The target was a PqqD family chaperone from lasso peptide biosynthesis. Its site spanned helices and neighbouring strands, where nonpolar side chains lay among glutamates and accessible backbone groups.

Target sequence: MIRKQNISLHHTIVQGKGNIVSNMDGEKVMLSIQNGKYYNLGEMGGTIWDFIENPTSVTQLVAALISEYEVEQSTCEEQVISFLELLLEENLVEIVEGRNK

The starting binder, a 124-residue nanobody: DVQLVESGGGLVQPGGSLRLSCAASGRTSSLYVMGWFRQAPGKEREFIGAIENIPGSTYYAVSEKGRFTISRDNSKNTLYLQMNSLRPEDTAVYYCAAGKPIYNADIPENYDYWGQGTLVTVSS

This is the structural model for those sequences.
């Protein structure tokens, strides 16, 4: 374990750069040039990815997903945070400096 | 902790059908993805397909020809694999896997929990 970085509801997240993205029947497939790896984000992951094209707070992201899917608030928060932490560990997303709590 | 238990395996004739079940128990509130894999004797574990808890999307291996269907019972934390038009090459131990949200659902190492497997034999 190198470094643990927790994501909270008030963090603002944005896509990392240098990734080539293709949309295949609702599945977002991505090539990270930096990591030399392909990532199939699935449908939920692909939707999250699209919402963070511009800096977006985790709270805003959860609200958008709840409006699109019939999902309970706390479940959505857990899934979003867990997935974003996975992407952060792979250096695919960034936490935007500023008014983070 | 989470326990996954597969059932429904057995001997079936070519062309037959079989439905496998995977019952999840324990701290199941953290299970966001569930998948099916299989391993024939002397071969590597092969991805069959997976389902996301939200939004309920299913994924199948590229080589899958539409004979298998994955579904989940929301009320029972039970994953199903419906297998139709079975052939001798489908003979394998079938495994259920589950975990938190992941990318690359076809990679076994990305799953947190595994069942013990259920044997399916397709033979005349």
């Amino acid at each position: 374990m190198i470094r643990k970085q927790n994501i909270s509801l008030h963090h603002t997240i944005v896509q990392g750069k240098g990734n080539i993205v293709s949309n295949m029947d609702g599945e977002k497939v991505m090539l990270s040039i930096q990591n030399g790896k392909y990532y199939n984000l699935g449908e939920m992951g692909g939707t999250i990815w699209d919402f963070i094209e511009n800096p977006t707070s985790v709270t805003q992201l959860v609200a958008a997903l709840i409006s699109e899917y019939e999902v309970e608030q706390s479940t959505c928060e857990e899934q979003v945070i867990s997935f974003l932490e996975l992407l952060l560990e792979e250096n695919l997303v960034e936490i935007v400096e500023g008014r983070n709590k | 902790d989470v326990q996954l238990v597969e059932s429904g395996g057995g001997l079936v004739q070519p062309g037959g059908s079989l439905r496998l079940s995977c019952a999840a128990s324990g701290r199941t509130s953290s299970l966001y993805v569930m998948g099916w894999f299989r391993q024939a004797p002397g071969k590597e574990r092969e991805f069959i397909g997976a389902i996301e808890n939200i939004p309920g999307s299913t994924y199948y291996a590229v080589s899958e020809k539409g004979r298998f269907t994955i579904s989940r019972d929301n009320s029972k934390n039970t994953l199903y694999l419906q297998m139709n038009s079975l052939r001798p090459e489908d003979t394998a131990v079938y495994y259920c896997a589950a975990g938190k949200p992941i990318y690359n659902a076809d990679i076994p190492e990305n799953y947190d929990y595994w069942g013990q497997g259920t044997l399916v034999t397709v033979s005349s």

All structures and outcomes here were computed, and none was confirmed by experiment. Each round mutated the baseline, meaning the best design so far, in its binding loops (CDR1 to CDR3), and only improvements were carried forward.

## Round 1: Y103S

There was reason to expect that Y103S made binding much weaker. In CDR3, the tyrosine had rested against target Y39, L86 and E90 and hydrogen-bonded to E90. The variant could not be placed reliably. Serine keeps a hydroxyl, but probably lacked the ring's reach and packing surface.

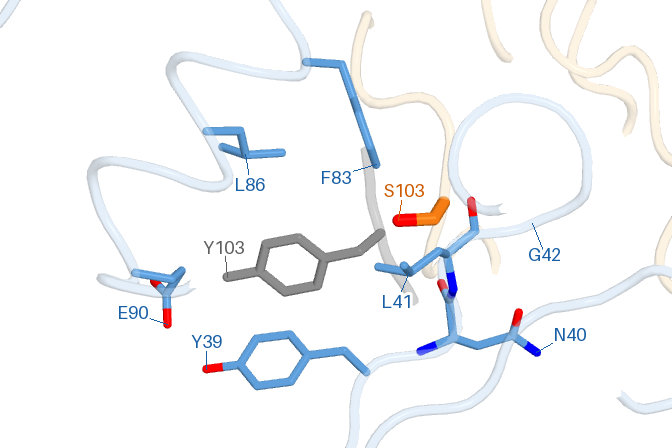
Y103S overlaid on the earlier pose, with the old side chain gray, the new one orange and target residues, including Y39, L86 and E90, blue. Only one of the repeated predictions is pictured each time, with dashes for its possible hydrogen bonds; the discussion ignores those that don't recur across predictions.

## Round 2: P101V

The P101V variant's predicted affinity was lower than the baseline's. This CDR3 proline had lain against Q79, S82 and F83 on a target helix. Valine gave no dependable pose, perhaps because it lacks the ring that restrains the backbone.

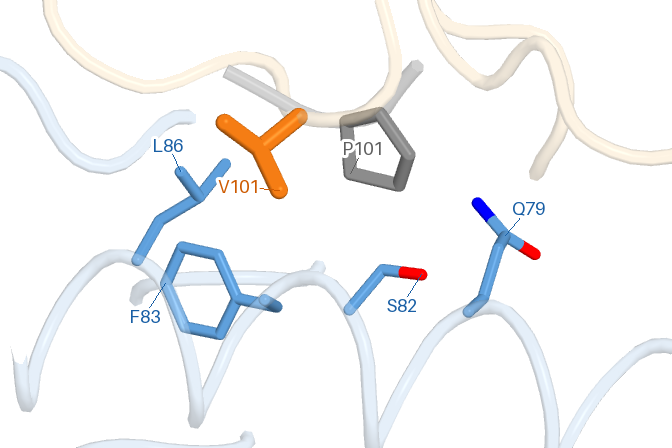
P101V beside target Q79, S82, F83 and L86.

## Round 3: E52D

With E52D swapped in, the nanobody ended up a far weaker binder in the prediction. The CDR2 glutamate had hydrogen-bonded to the backbone of target E43 and M44. Aspartate, which left the pose uncertain, carries the same charge but may have been too short to reach.

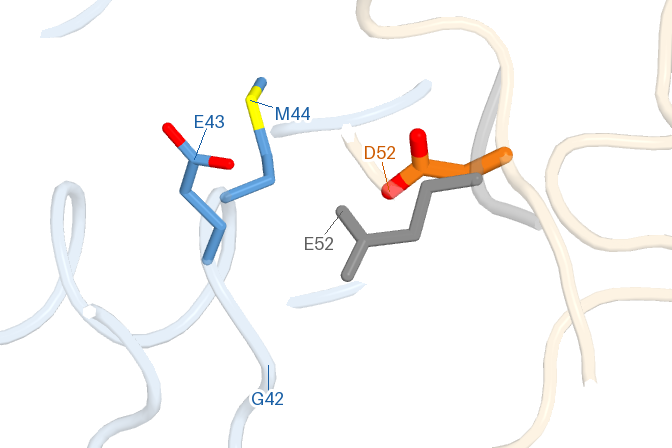
E52D overlaid on the earlier pose, near target G42, E43 and M44.

## Round 4: A105R

For A105R, the computed result was a gain in binding over the baseline. Alanine had made no lasting contact from this CDR3 position, whereas arginine formed a salt bridge with target E27. The charge pairing apparently outweighed the loss of packing between binder S57 and target E43, and the mutation was kept.

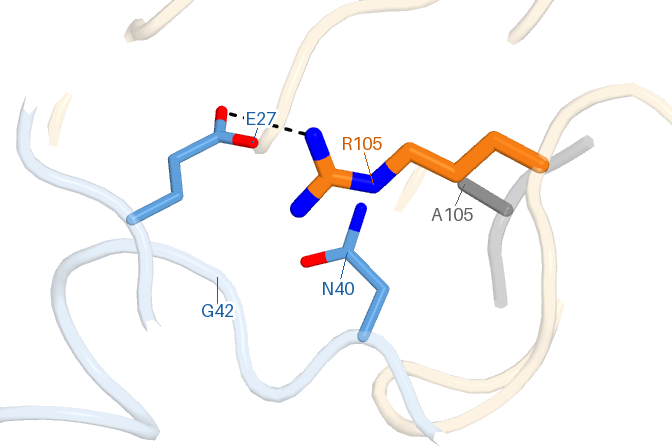
A105R beside target E27, N40 and G42.

## Round 5: Y59R and N104L

Together, Y59R and N104L were expected to make binding much stronger. In the baseline, Y59 of CDR2 had no stable contact, and N104 of CDR3 only grazed target Y38 and N40. Arginine now lay against target E27 in a salt bridge, while leucine packed against the ring of Y38. Either could have supplied the gain, and both were carried forward.

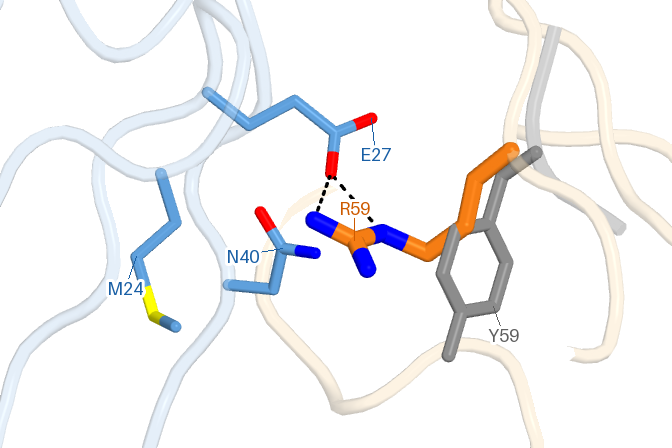
Y59R beside target M24, E27 and N40.

## Round 6: R105I

As modelled, the R105I variant's affinity fell far below the baseline's. By this stage, binder R105 lay against target N40 and hydrogen-bonded to its backbone. Isoleucine, whose side chain cannot donate such a bond, merely brushed target E27 and N40. New contacts elsewhere, including binder I102 against target L87, apparently did not compensate.

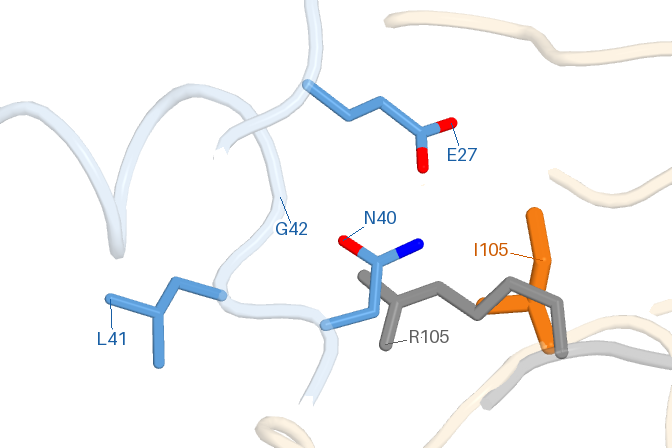
R105I beside target E27, N40, L41 and G42.

## Round 7: P101I

Introducing P101I left a much weaker predicted binder. The baseline's proline sat against target F83 and L86, and isoleucine yielded no trustworthy pose. Taken with the valine result, this suggested that a branched nonpolar side chain could not reproduce proline's shape or rigidity.

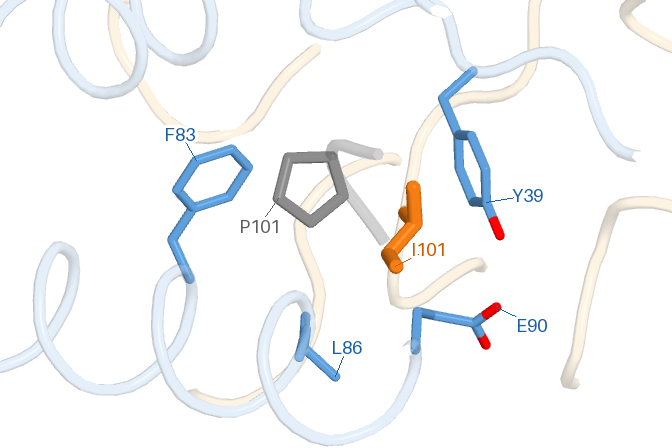
P101I beside target Y39, F83, L86 and E90.

## Round 8: S29F

When binding was computed for S29F, it improved on the baseline. The CDR1 serine had hydrogen-bonded to target E78, yet phenylalanine made no persistent contact, so its own contacts did not explain the gain. The effect may have been indirect, since binder L31 gained packing against target E78, and binder I54 against target Y69. S29F joined the baseline.

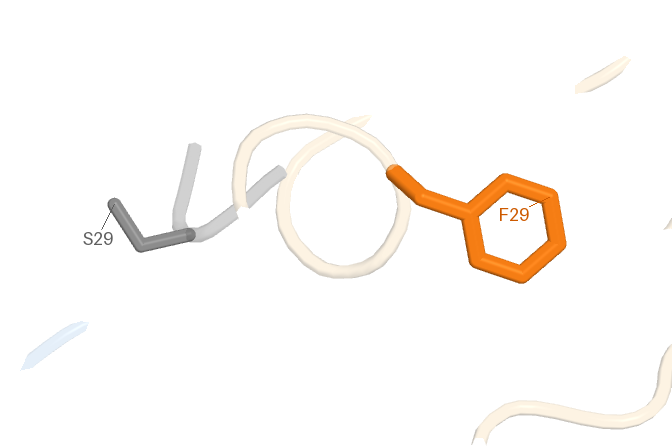
S29F with the old binder overlaid on the new pose and no target residue near enough to draw.

## Round 9: N53Q

N53Q was expected to make binding neither stronger nor weaker. The CDR2 asparagine had hydrogen-bonded to target Q79, while the longer glutamine only skimmed Q79 and F83. Binder I54 also lost its contact with target Y69. These changes seemed to cost little, but without a gain N53 stayed.

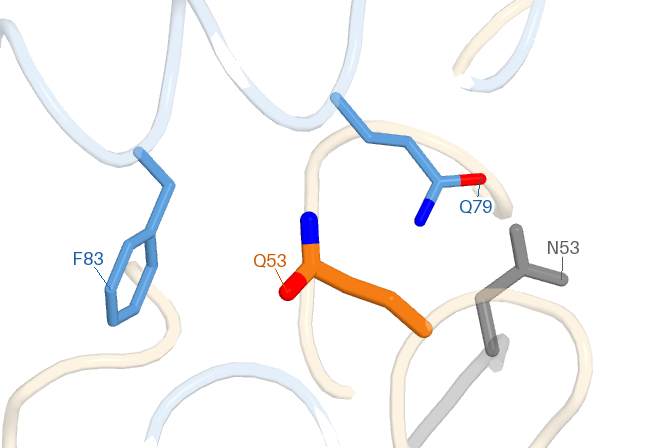
N53Q beside target Q79 and F83.

## Round 10: I54N

Predicted affinity was far lower for I54N than for the baseline. This CDR2 isoleucine had nestled among target M44, Y69, V71 and Q79, a largely nonpolar patch where the polar asparagine found no steady hold. The pose shifted, and binder E52 and S57 lost their hydrogen bonds to target E43, suggesting that I54 had anchored the loop.

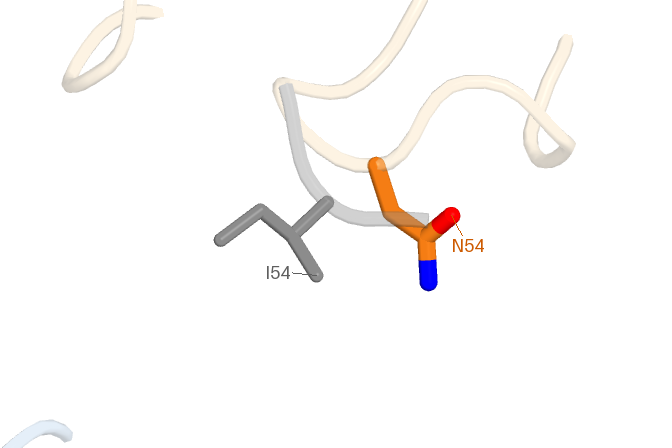
I54N with the old binder overlaid on the new pose and no target residue near enough to draw.

## Round 11: I102H

With I102H in place, the nanobody was modelled as a much weaker binder. The CDR3 isoleucine had packed among target Y39, L41, F83 and L86, with a backbone-to-backbone hydrogen bond to N40. Histidine gave no reliable pose, its flat, polar ring probably being ill suited to this hydrophobic cluster.

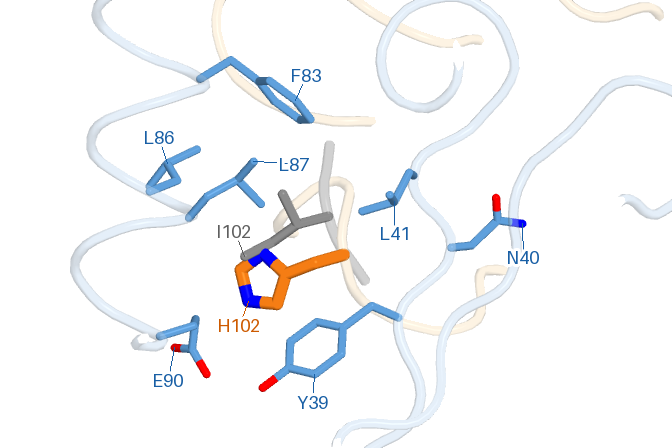
I102H among target Y39, N40, L41, F83 and L86.

## Round 12: R27Y

For R27Y, the predicted result was binding on a par with the baseline. The CDR1 arginine had formed a salt bridge with target E78, and tyrosine made no sustained contact. That bridge seemed dispensable, as ion pairs exposed to water often are. The baseline retained R27.

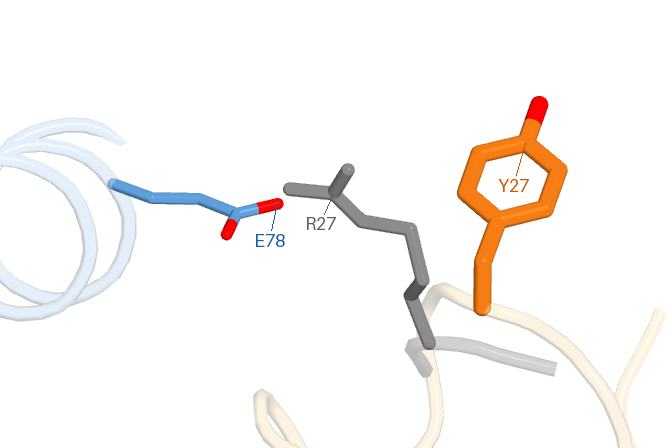
R27Y near target E78.

## Round 13: I102P and L104Q

There was reason to expect much weaker binding from I102P with L104Q. No credible pose emerged. Proline lacks a backbone NH and may have disrupted the pairing of binder I102 with target N40, while glutamine replaced the leucine that had touched target Y38. Their effects could not be separated.

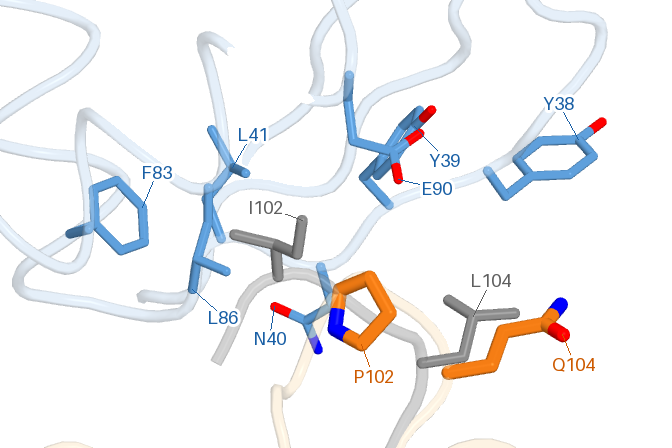
I102P and L104Q overlaid on the earlier pose, near target Y38, Y39, N40 and F83.

## Round 14: I54W and R105Q

The variant carrying I54W and R105Q had far lower computed affinity than the baseline. Tryptophan still met target M44, V71 and Q79, but exchanged Y69 for C76. Glutamine lost the arginine's hydrogen bond to target N40 and scarcely reached that residue. The latter change echoed R105I, although tryptophan's bulk may also have contributed.

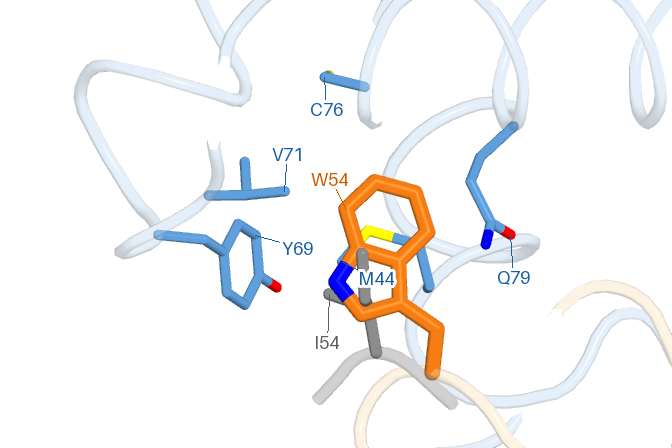
I54W among target M44, Y69, V71, C76 and Q79.

## Round 15: P101Y and R105Y

Swapping in P101Y and R105Y produced a far weaker predicted binder. Proline had fitted against target F83 and L86, arginine had bonded to target N40, and the variant had no convincing pose. Both positions had suffered from single mutations, so either tyrosine could have been responsible.

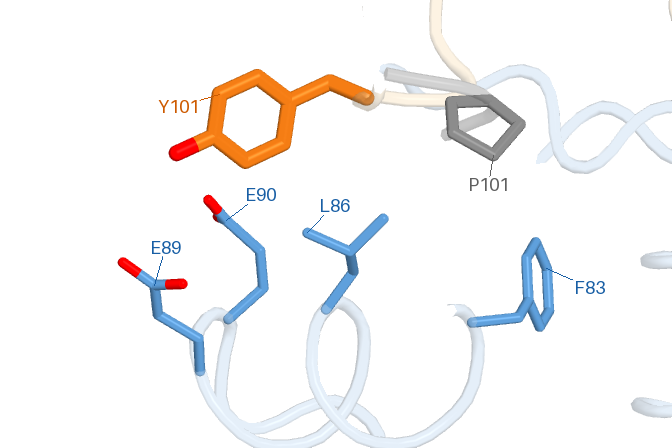
P101Y overlaid on the earlier pose, near target F83, L86, E89 and E90.

## Round 16: N53L and I102F

Modelled binding for N53L with I102F showed a large loss relative to the baseline. The pose was uncertain. Leucine could not keep the asparagine's hydrogen bond to target Q79, and phenylalanine may have crowded the space among target Y39, L41, F83 and L86. Neither mutation was tested alone.

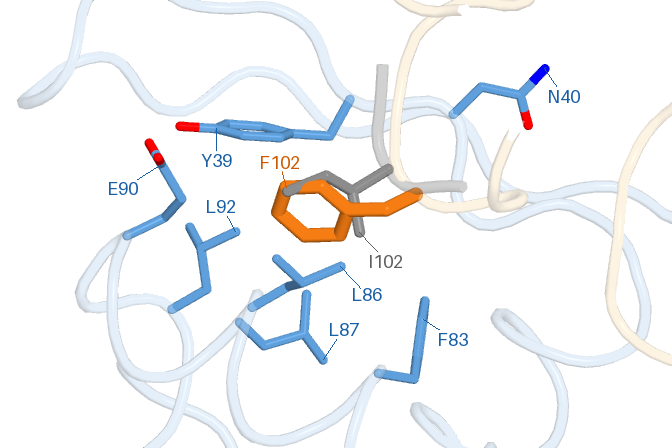
I102F among target Y39, N40, F83, L86 and L87.

## Round 17: N53D

N53D was expected to weaken binding. Aspartate lost the hydrogen bond to target Q79 and made no lasting contact. Because N53Q had lost that bond without penalty, the likelier cause was a new negative charge near an already acidic surface.

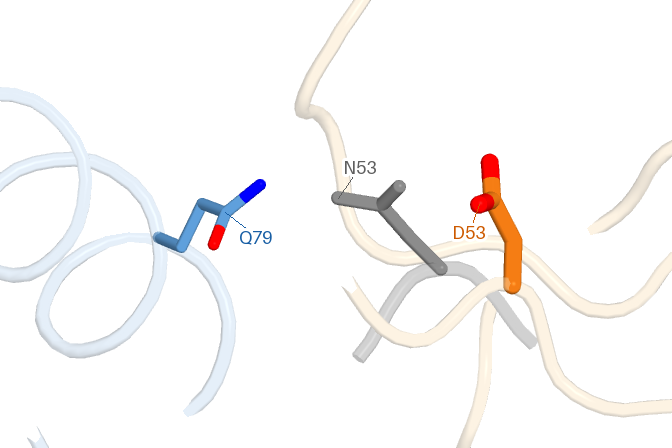
N53D near target Q79.

## Round 18: I102R and Y103F

With I102R and Y103F, predicted affinity was far below the baseline's. The variant could not be positioned with confidence. Arginine put a charge where isoleucine had met the target's hydrophobic cluster, and phenylalanine lacked the hydroxyl that had bonded to target E90. Either or both may have mattered.

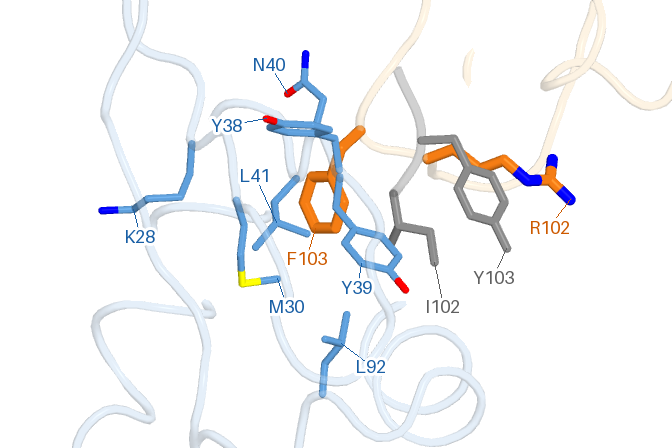
I102R and Y103F overlaid on the earlier pose, near target Y38, Y39, N40 and L41.

## What the target asked of a binder

The highest-ranked variant carried S29F, Y59R, N104L and A105R. Its interface was confidently modelled, and its predicted binding was far better than that of the start.

Its sequence: DVQLVESGGGLVQPGGSLRLSCAASGRTFSLYVMGWFRQAPGKEREFIGAIENIPGSTRYAVSEKGRFTISRDNSKNTLYLQMNSLRPEDTAVYYCAAGKPIYLRDIPENYDYWGQGTLVTVSS

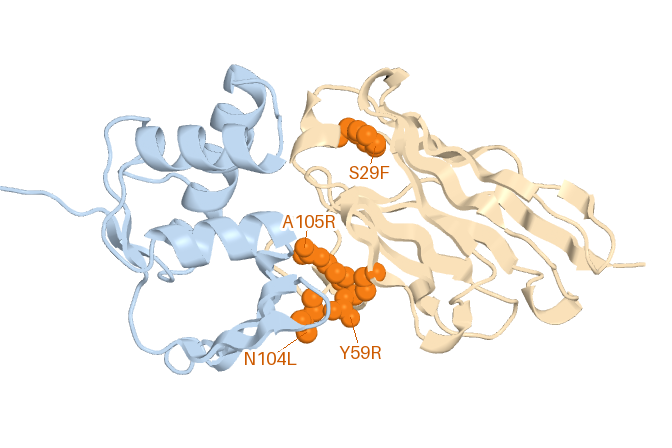
The final complex, with the target pale blue, the binder pale orange and side chains that differ from the start as orange spheres.

The predictions favored aliphatic anchors on the binder: I54 against target M44, Y69 and V71, and I102 among target Y39, L41, F83 and L86. Flanking I102, they preferred proline at 101 and a tyrosine at 103 able to reach target E90. They also favored long polar side chains that bonded to the target's backbone, with binder E52 reaching E43 and binder R105 reaching N40. Binder R59 and L104, facing target E27 and Y38, were supported only as a pair, and the benefit of binder F29 appeared indirect.

On the binder, position 27 tolerated tyrosine and position 53 a longer neutral amide. The predictions argued against polar replacements for the anchors, shorter side chains at 52 or 103, a negative charge at 53, and giving up P101 or R105.